How does a small protein hold on to a surface made largely of side chains that are comfortable in water? The site in question, on a DUF429 domain-containing protein from Vibrio, is mostly helical, with a few nonpolar groups scattered among charged and polar ones. A binder has to make up for the water it displaces there.

The target sequence: MRYLGIDGCKAGWVVWLLNGGTPSFQIVTSLSNIADVLTQSRALIDIPIGFSDSAQPDRLCDKAARKFLAPKRGSSVFPVPCKEAAYAETYQQACQINMEQLGKKLSKQTWYILPKVREVDALLRQYPKVMLRESHPEVVFKALNKQPLSHSKKTIEGREERLTILNHYCPEWISVLTDSIEQTKRSEAQPDDLIDAFALMFIASKWLQLSTLPETKASLDNEIVYWQAN

The starting design, an 82-residue minibinder: MSEEERERKRRALRNFILYLNARRYRRRRRRRGEEIDEEGEEAFERKSKFEEERKKGILEYVKEDPKFKKEYDKRMKKYKAQ

Backbone model:
């Protein structure tokens, strides 16, 4: 079985692959470039799948993820707009639509991820049987660590902290990850993009044991998945 | 000294420090009462045996290469201060 961890980056997407043996990565400009691999894989991705609506103006998975992350890093879970706002041509139009439907405007942070949100939404419409589920690296790392993390992923200390957590679970793979950070131009991807995608690939390998946020959900509800380490 | 040799020494030290961080992290988790399964213990024991052999090589580089010794001392001071 193939397992993928996928995270956004400046050049497009970091994709880590596990298919028995040593994991490998690539950077792609579009997920359509790896559609054949995606149709043969169990994949986790750090981008919202599914939209808010008037019945659920704040996705239940986002509320659960922020609660799970408290007291730290809940702000890393960005509010997701309604679908019409996500497809608006301008930030002003998106904010107007979202205010009308959900009673709130969009942050600029949310606006800047919407091209990737739309890319994934379109991919899943074209390939509805692809096994692609939303995860969140901060949720994943907290669950692996069983304690709040001390440092932001944007600092050297935070990078070391996350590498230490992964080295605890994947001691034979950590050099592959650290080599990838050295091999990758910062204009293509940041170290935290590679680390986050790797963490998602690792917990994707636990596919049959993944937990959901919310813990109890209807089959059509949006979700954020993670692995509750023993 | 070739660029390949310098890079090999740098990677060896990087990997050894990562191992020391992970070893300390596992000790902290054990002190919290967390269980570690038999498979996980065996994997880390294999890593530990490998890294003790790596340490011997690193210490030879320290004796023979003053620039490497400076980097080694800097990295170990940081590790011990944590």
């Amino acid at each position: 079985m193939r397992y993928l961890g996928i995270d956004g980056c400046k050049a497009g997407w970091v994709v880590w692959l596990l298919n028995g043996g040593t994991p490998s990565f690539q950077i792609v400009t579009s997920l359509s470039n790896i559609a054949d691999v995606l149709t043969q894989s169990r994949a986790l991705i750090d981008i919202p799948i599914g939209f808010s609506d008037s019945a659920q103006p704040d996705r239940l998975c986002d509320k659960a993820a922020r609660k799970f992350l408290a007291p730290k890093r809940g702000s890393s879970v960005f509010p997701v707009p309604c679908k019409e706002a996500a497809y608006a041509e301008t930030y002003q139009q998106a904010c107007q639509i979202n205010m009308e439907q959900l009673g709130k405007k969009l942050s600029k942070q949310t606006w800047y991820i919407l091209p990737k949100v739309r890319e994934v939404d379109a991919l899943l419409r074209q390939y509805p049987k692809v096994m692609l589920r939303e995860s969140h690296p901060e949720v994943v790392f907290k669950a692996l660590n069983k304690q709040p993390l001390s440092h932001s992923k944007k600092t050297i200390e935070g990078r070391e902290e996350r590498l230490t957590i992964l080295n605890h679970y994947c001691p034979e793979w950590i050099s592959v990850l650290t080599d990838s950070i050295e091999q990758t131009k910062r204009s293509e991807a940041q170290p935290d993009d590679l680390i986050d995608a790797f963490a998602l690939m690792f917990i994707a390998s636990k596919w049959l044991q993944l937990s959901t946020l919310p813990e109890t959900k209807a089959s059509l509800d949006n979700e954020i998945v993670y692995w509750q380490a023993n | 000294m070739s660029e390949e040799e310098r890079e090999r020494k740098r990677r060896a030290l990087r990997n050894f420090i990562l191992y020391l961080n992970a070893r300390r992290y596992r000790r902290r988790r054990r002190r919290r009462g967390e269980e570690i399964d038999e498979e996980g213990e065996e994997a880390f024991e294999r890593k530990s045996k490998f890294e003790e052999e790596r340490k011997k090589g690193i210490l030879e580089y320290v004796k023979e290469d003053p620039k490497f010794k400076k980097e080694y001392d800097k990295r170990m001071k940081k590790y011990k201060a944590q």

All structures and binding outcomes here were computed, and none was measured. At each step, a script made one swap in the current lead, the best design up to that point.

## Step 1: Y25H

Tyr25, in the binder's first helix, hydrogen-bonded to the target's Asn145 and lay against Thr164, Ile165 and His168. As a result of Y25H, predicted affinity fell sharply. The binder could no longer be placed on the target with confidence. Histidine, shorter and more polar, probably could not reproduce tyrosine's combination of reach and packing.

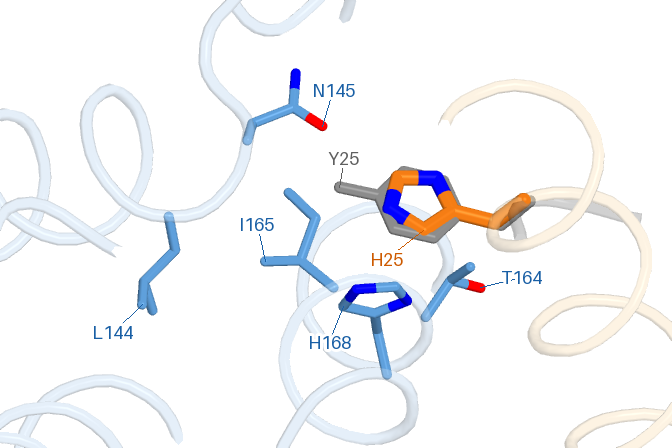
Y25H, with the old side chain in gray, the new one in orange, and target residues Leu144, Asn145, Thr164, Ile165 and His168 in blue. Dashes in these pictures mark polar contacts in a single prediction; only those that persist from model to model count as bonds in the text.

## Step 2: G40A

Gly40, in the binder's second helix, had no consistent contact with the target. When G40A was introduced, modelled binding improved, and this became the current lead.

The new methyl group rested on the target's Tyr169. The binder's Glu39 also gained a salt bridge to target Lys206 and its Ala43 met target Pro171, while its Arg29 stopped leaning on target His168. Alanine may have both filled a small gap and steadied the helix, since it favors that conformation more than glycine does.

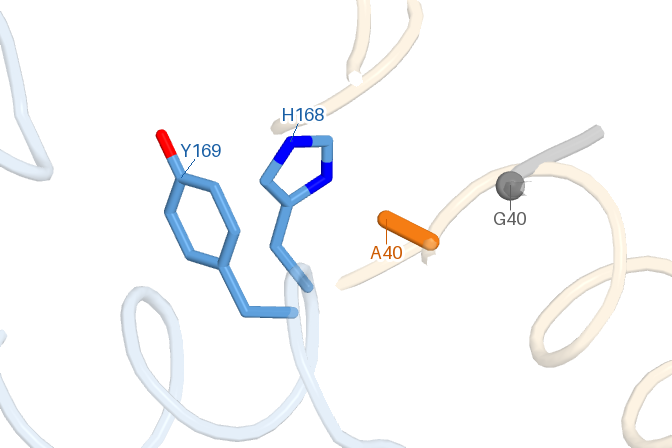
G40A beside the target's His168 and Tyr169.

## Step 3: Y25H

The histidine swap came up again, now alongside Ala40, with the binder's Tyr25 still engaging target Asn145, Thr164, Ile165 and His168. The binder was altered by Y25H, and its predicted grip loosened greatly. Again no reliable bound arrangement emerged, suggesting that Ala40 could not compensate for the missing tyrosine.

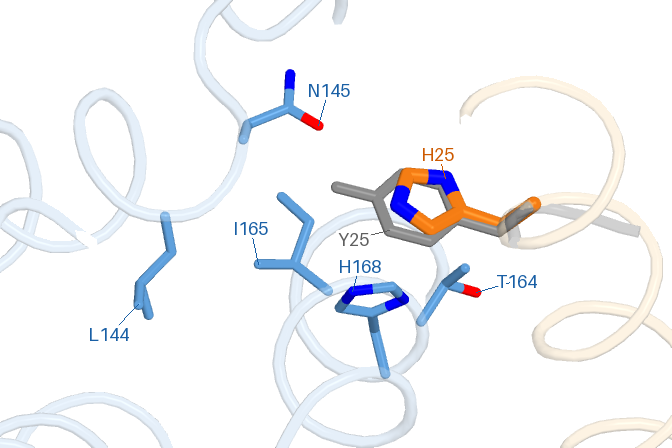
Y25H among the target's Leu144, Asn145, Thr164, Ile165 and His168.

## Step 4: R29M

The binder's Arg29, in the first helix, hydrogen-bonded to the target's Tyr169 and Leu144 backbone, though it sat near the similarly charged Lys146. Computed affinity following R29M turned out lower.

Methionine settled against target His168, and binder residues Asn21, Glu34 and Glu35 picked up contacts. Arginine's hydrogen bonds were apparently worth more than these gains and the relief from repulsion.

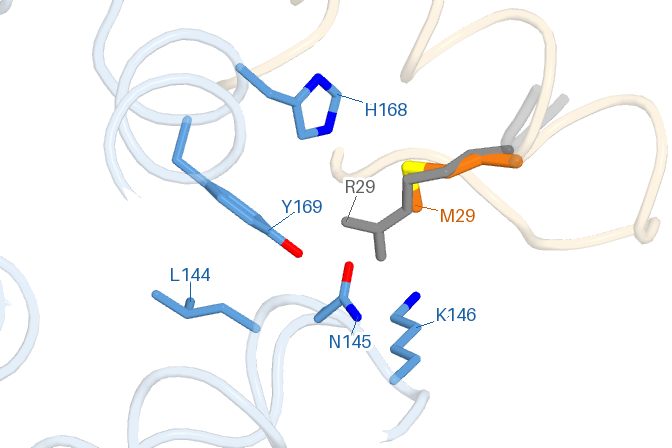
R29M with the target's Leu144, Asn145, Lys146, His168 and Tyr169.

## Step 5: A43G

Ala43, in the binder's second helix, sat against the target's Pro171. As a result of A43G, predicted affinity held about level, and the current lead stayed. Glycine only grazed Pro171 and Glu172, so this methyl group seemed to contribute little.

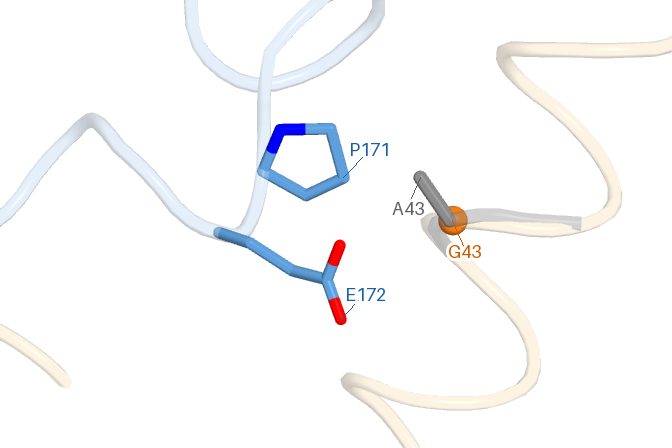
A43G next to the target's Pro171 and Glu172.

## Step 6: I36L

From the loop between the binder's first two helices, Ile36 pressed on the target's His168. When I36L was introduced, modelled binding weakened greatly. Leucine still touched His168, so the contacts did not explain the loss. Isoleucine branches closer to the backbone, which might have helped shape the loop.

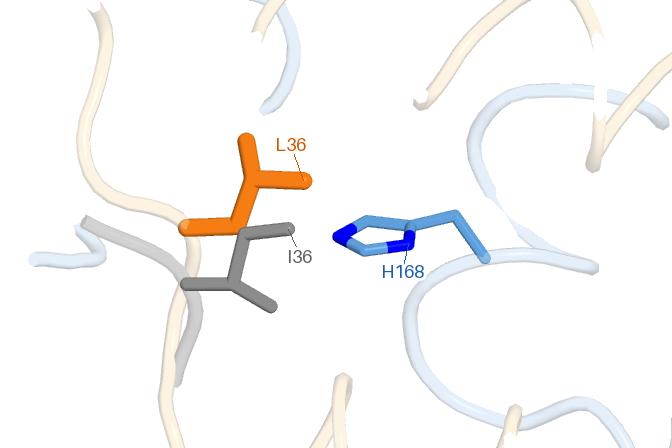
I36L beside the target's His168.

## Step 7: R10N

Arg10, in the binder's first helix, formed a salt bridge with the target's Glu182. The binder was altered by R10N, and its predicted grip stayed much as it was. The swap was not kept.

Asn10 made no lasting contact, but binder Arg11 met Glu182, binder Asn15 hydrogen-bonded to target Thr178, and binder Glu7 no longer sat near Glu182's like charge. These shifts may have offset the lost bridge.

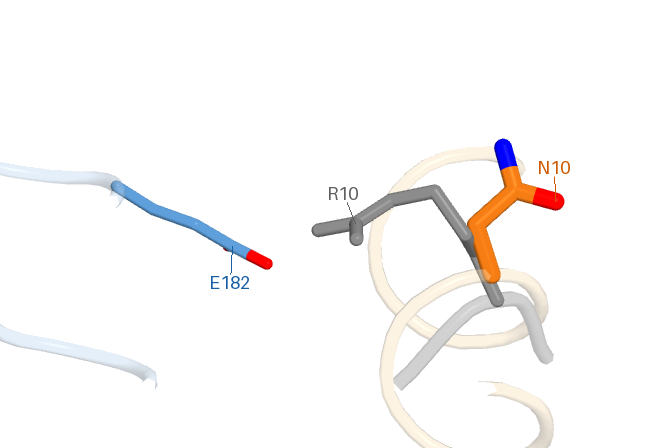
R10N near the target's Glu182.

## Step 8: R14T

One turn along, the binder's Arg14 formed salt bridges with target Asp179 and Glu182, and both packed against and hydrogen-bonded to Thr178. Computed affinity following R14T came out lower.

Threonine found no steady partner, and binder Arg10 lost its bridge too, despite new contacts from the binder's Asn15 and Lys47. This acidic patch probably called for arginine's length and positive charge.

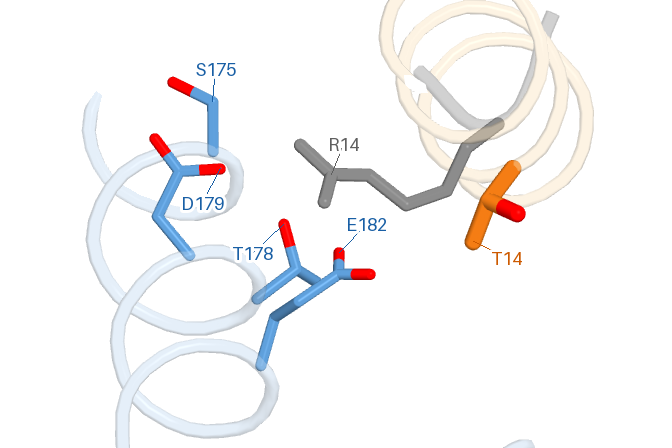
R14T with the target's Ser175, Thr178, Asp179 and Glu182.

## Step 9: K47A

Lys47, in the binder's second helix, lay against the target's Pro171. As a result of K47A, predicted affinity rose substantially, and the current lead now carried G40A+K47A.

Alanine kept the proline contact. Binder Asn15 gained packing with target Ser175 and a hydrogen bond to Thr178, while target Glu182 lost both its bridge to binder Arg10 and its unfavorable closeness to binder Glu7. A compact methyl group may have suited the nonpolar proline ring better than a long, charged chain, letting the binder seat more comfortably.

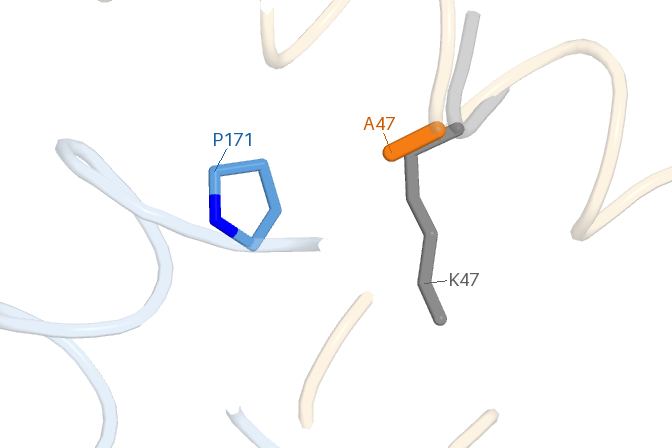
K47A beside the target's Pro171.

## Step 10: A43D

The binder's Ala43 still rested on the target's Pro171. When A43D was introduced, modelled binding weakened. Aspartate kept that contact but brought negative charge near target Glu172, and binder Glu7 again approached target Glu182. Since glycine had been tolerated here, the added charge was the likely problem.

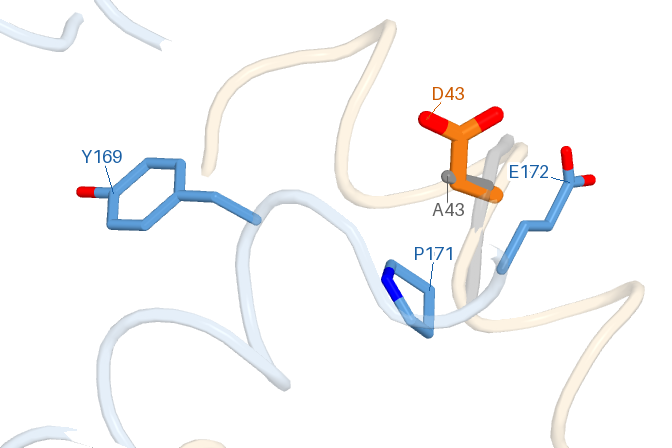
A43D with the target's Tyr169, Pro171 and Glu172.

## Step 11: F44L

Phe44, next along the binder's second helix, also leaned on target Pro171. The binder was altered by F44L, and its predicted grip became far looser.

Leucine still reached the proline, and binder Ala40 gained contact with target His168. In the first helix, however, Leu18 left target Leu163, Arg26 lost its hydrogen bond to target His168, and Glu7 neared target Glu182. The aromatic ring may have helped hold both helices in position.

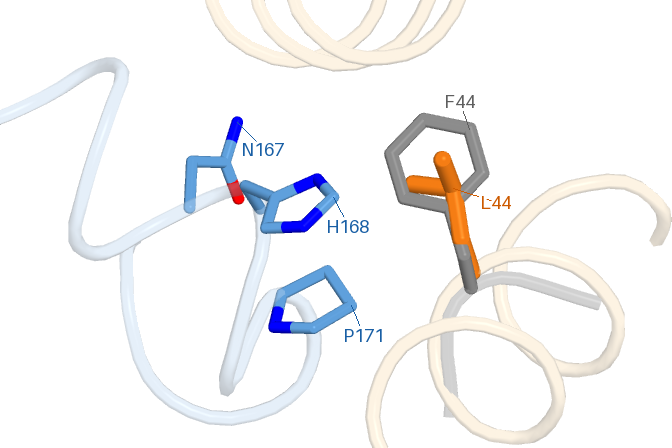
F44L with the target's Asn167, His168 and Pro171.

## Step 12: E34D

Glu34, in the binder's loop, only brushed the target's Lys146 and Gln147. Computed affinity following E34D was essentially unchanged, and the current lead stayed.

Aspartate lightly touched target Asn145 and Lys146, while binder Glu7 and Arg10 returned to target Glu182. With the charge preserved, side-chain length seemed to matter little.

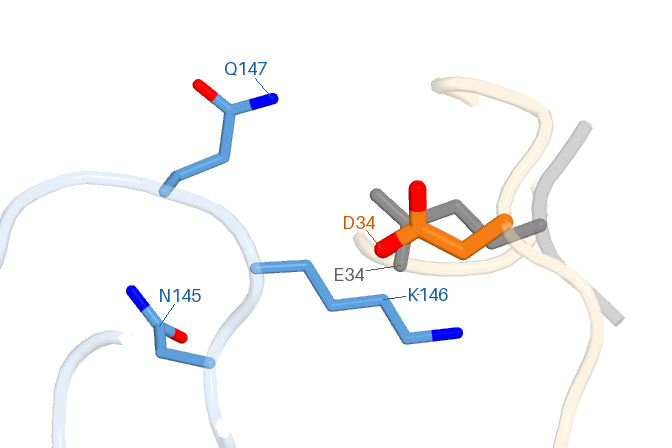
E34D near the target's Asn145, Lys146 and Gln147.

## Step 13: E35Q

The binder's next loop residue, Glu35, made glancing contact with target Asn230. With E35Q, predicted affinity held roughly steady, and the swap was not carried forward. Glutamine skimmed the same residue, and binder Glu7 and Arg10 again sat by target Glu182. This position was probably too peripheral for the lost charge to count.

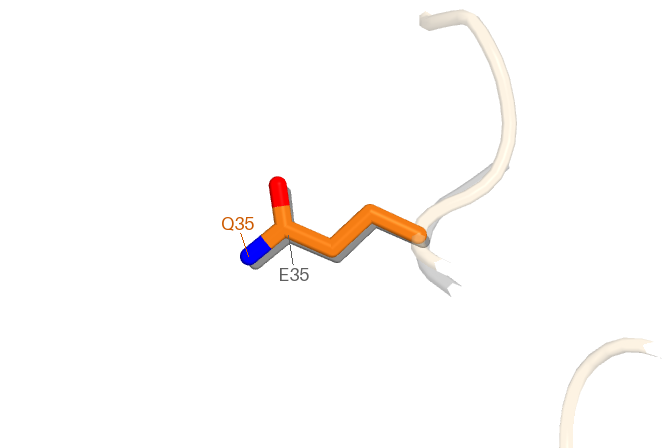
E35Q, with no target residue near enough to be drawn.

## Step 14: E39K

Glu39, in the binder's second helix, formed a salt bridge with target Lys206. When E39K was introduced, modelled binding weakened. Lysine now faced lysine, and binder Arg26 lost its hydrogen bond to target His168. Turning an attraction into a repulsion was the simplest explanation.

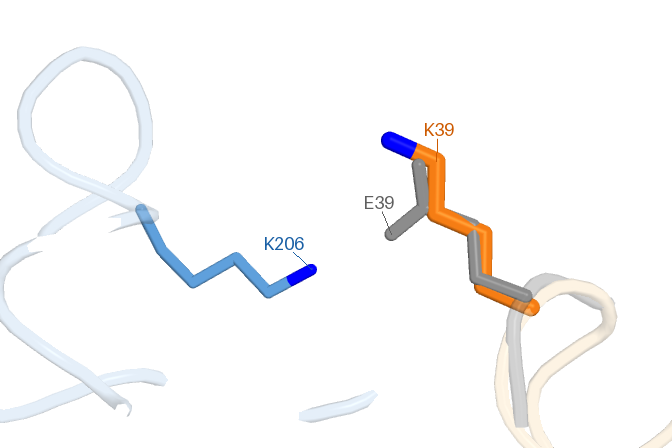
E39K beside the target's Lys206.

## Step 15: E34K

Back in the loop, the binder's Glu34 scarcely reached target Lys146 and Gln147. The binder was altered by E34K, and its predicted grip loosened dramatically.

The new lysine hydrogen-bonded to the backbone of Lys146, and binder Arg29 packed against that same target residue. Meanwhile, binder Phe44 came off target Pro171, and binder Glu7 neared target Glu182. Given that aspartate had been tolerated, a positive charge beside the arginine-rich first helix may have rearranged the loop and disturbed packing farther away.

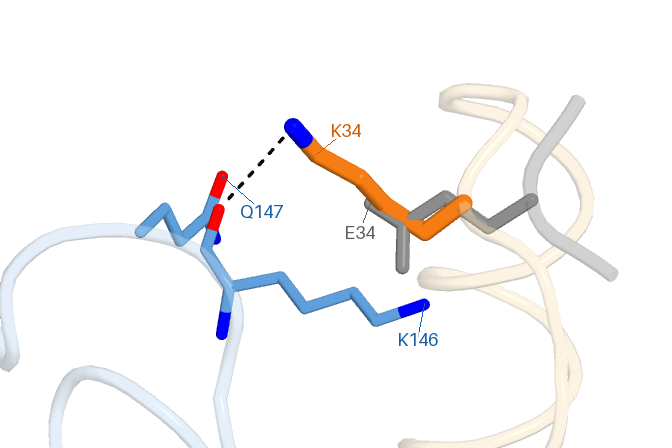
E34K near the target's Lys146 and Gln147.

## What this target wants

The best design overall was G40A+K47A, which had a confidently modelled interface and was predicted to bind far better than the start.

Its sequence: MSEEERERKRRALRNFILYLNARRYRRRRRRRGEEIDEEAEEAFERASKFEEERKKGILEYVKEDPKFKKEYDKRMKKYKAQ

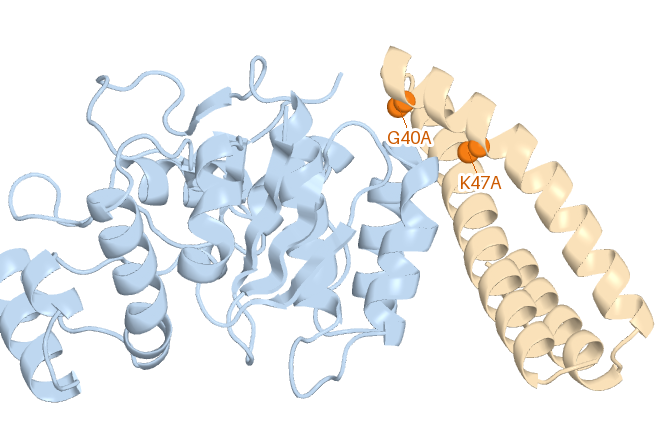
The whole final complex, with the target in pale blue, the binder in pale orange and the changed side chains, Ala40 and Ala47, as orange spheres.

On the binder's first helix, the predictions favored long side chains with specific polar partners: tyrosine at 25 for the target's Asn145 and the surface around His168, arginine at 14 for its Asp179 and Glu182, and arginine at 29 for its Tyr169 and Leu144 backbone. The salt bridge from binder Arg10 appeared dispensable.

On the second helix, they favored alanine at 40 and 47, facing the target's Tyr169 and Pro171, with phenylalanine at 44 and glutamate at 39, opposite target Lys206. Position 43 accepted alanine or glycine. The binder's loop did best with isoleucine at 36 and either acidic residue at 34, while 35 tolerated glutamine.

The predictions argued against positive charge at binder positions 34 and 39, negative charge at 43, and histidine at 25. They also disfavored leucine at 36 and 44, where a seemingly mild swap preserved the local contact yet greatly reduced expected binding.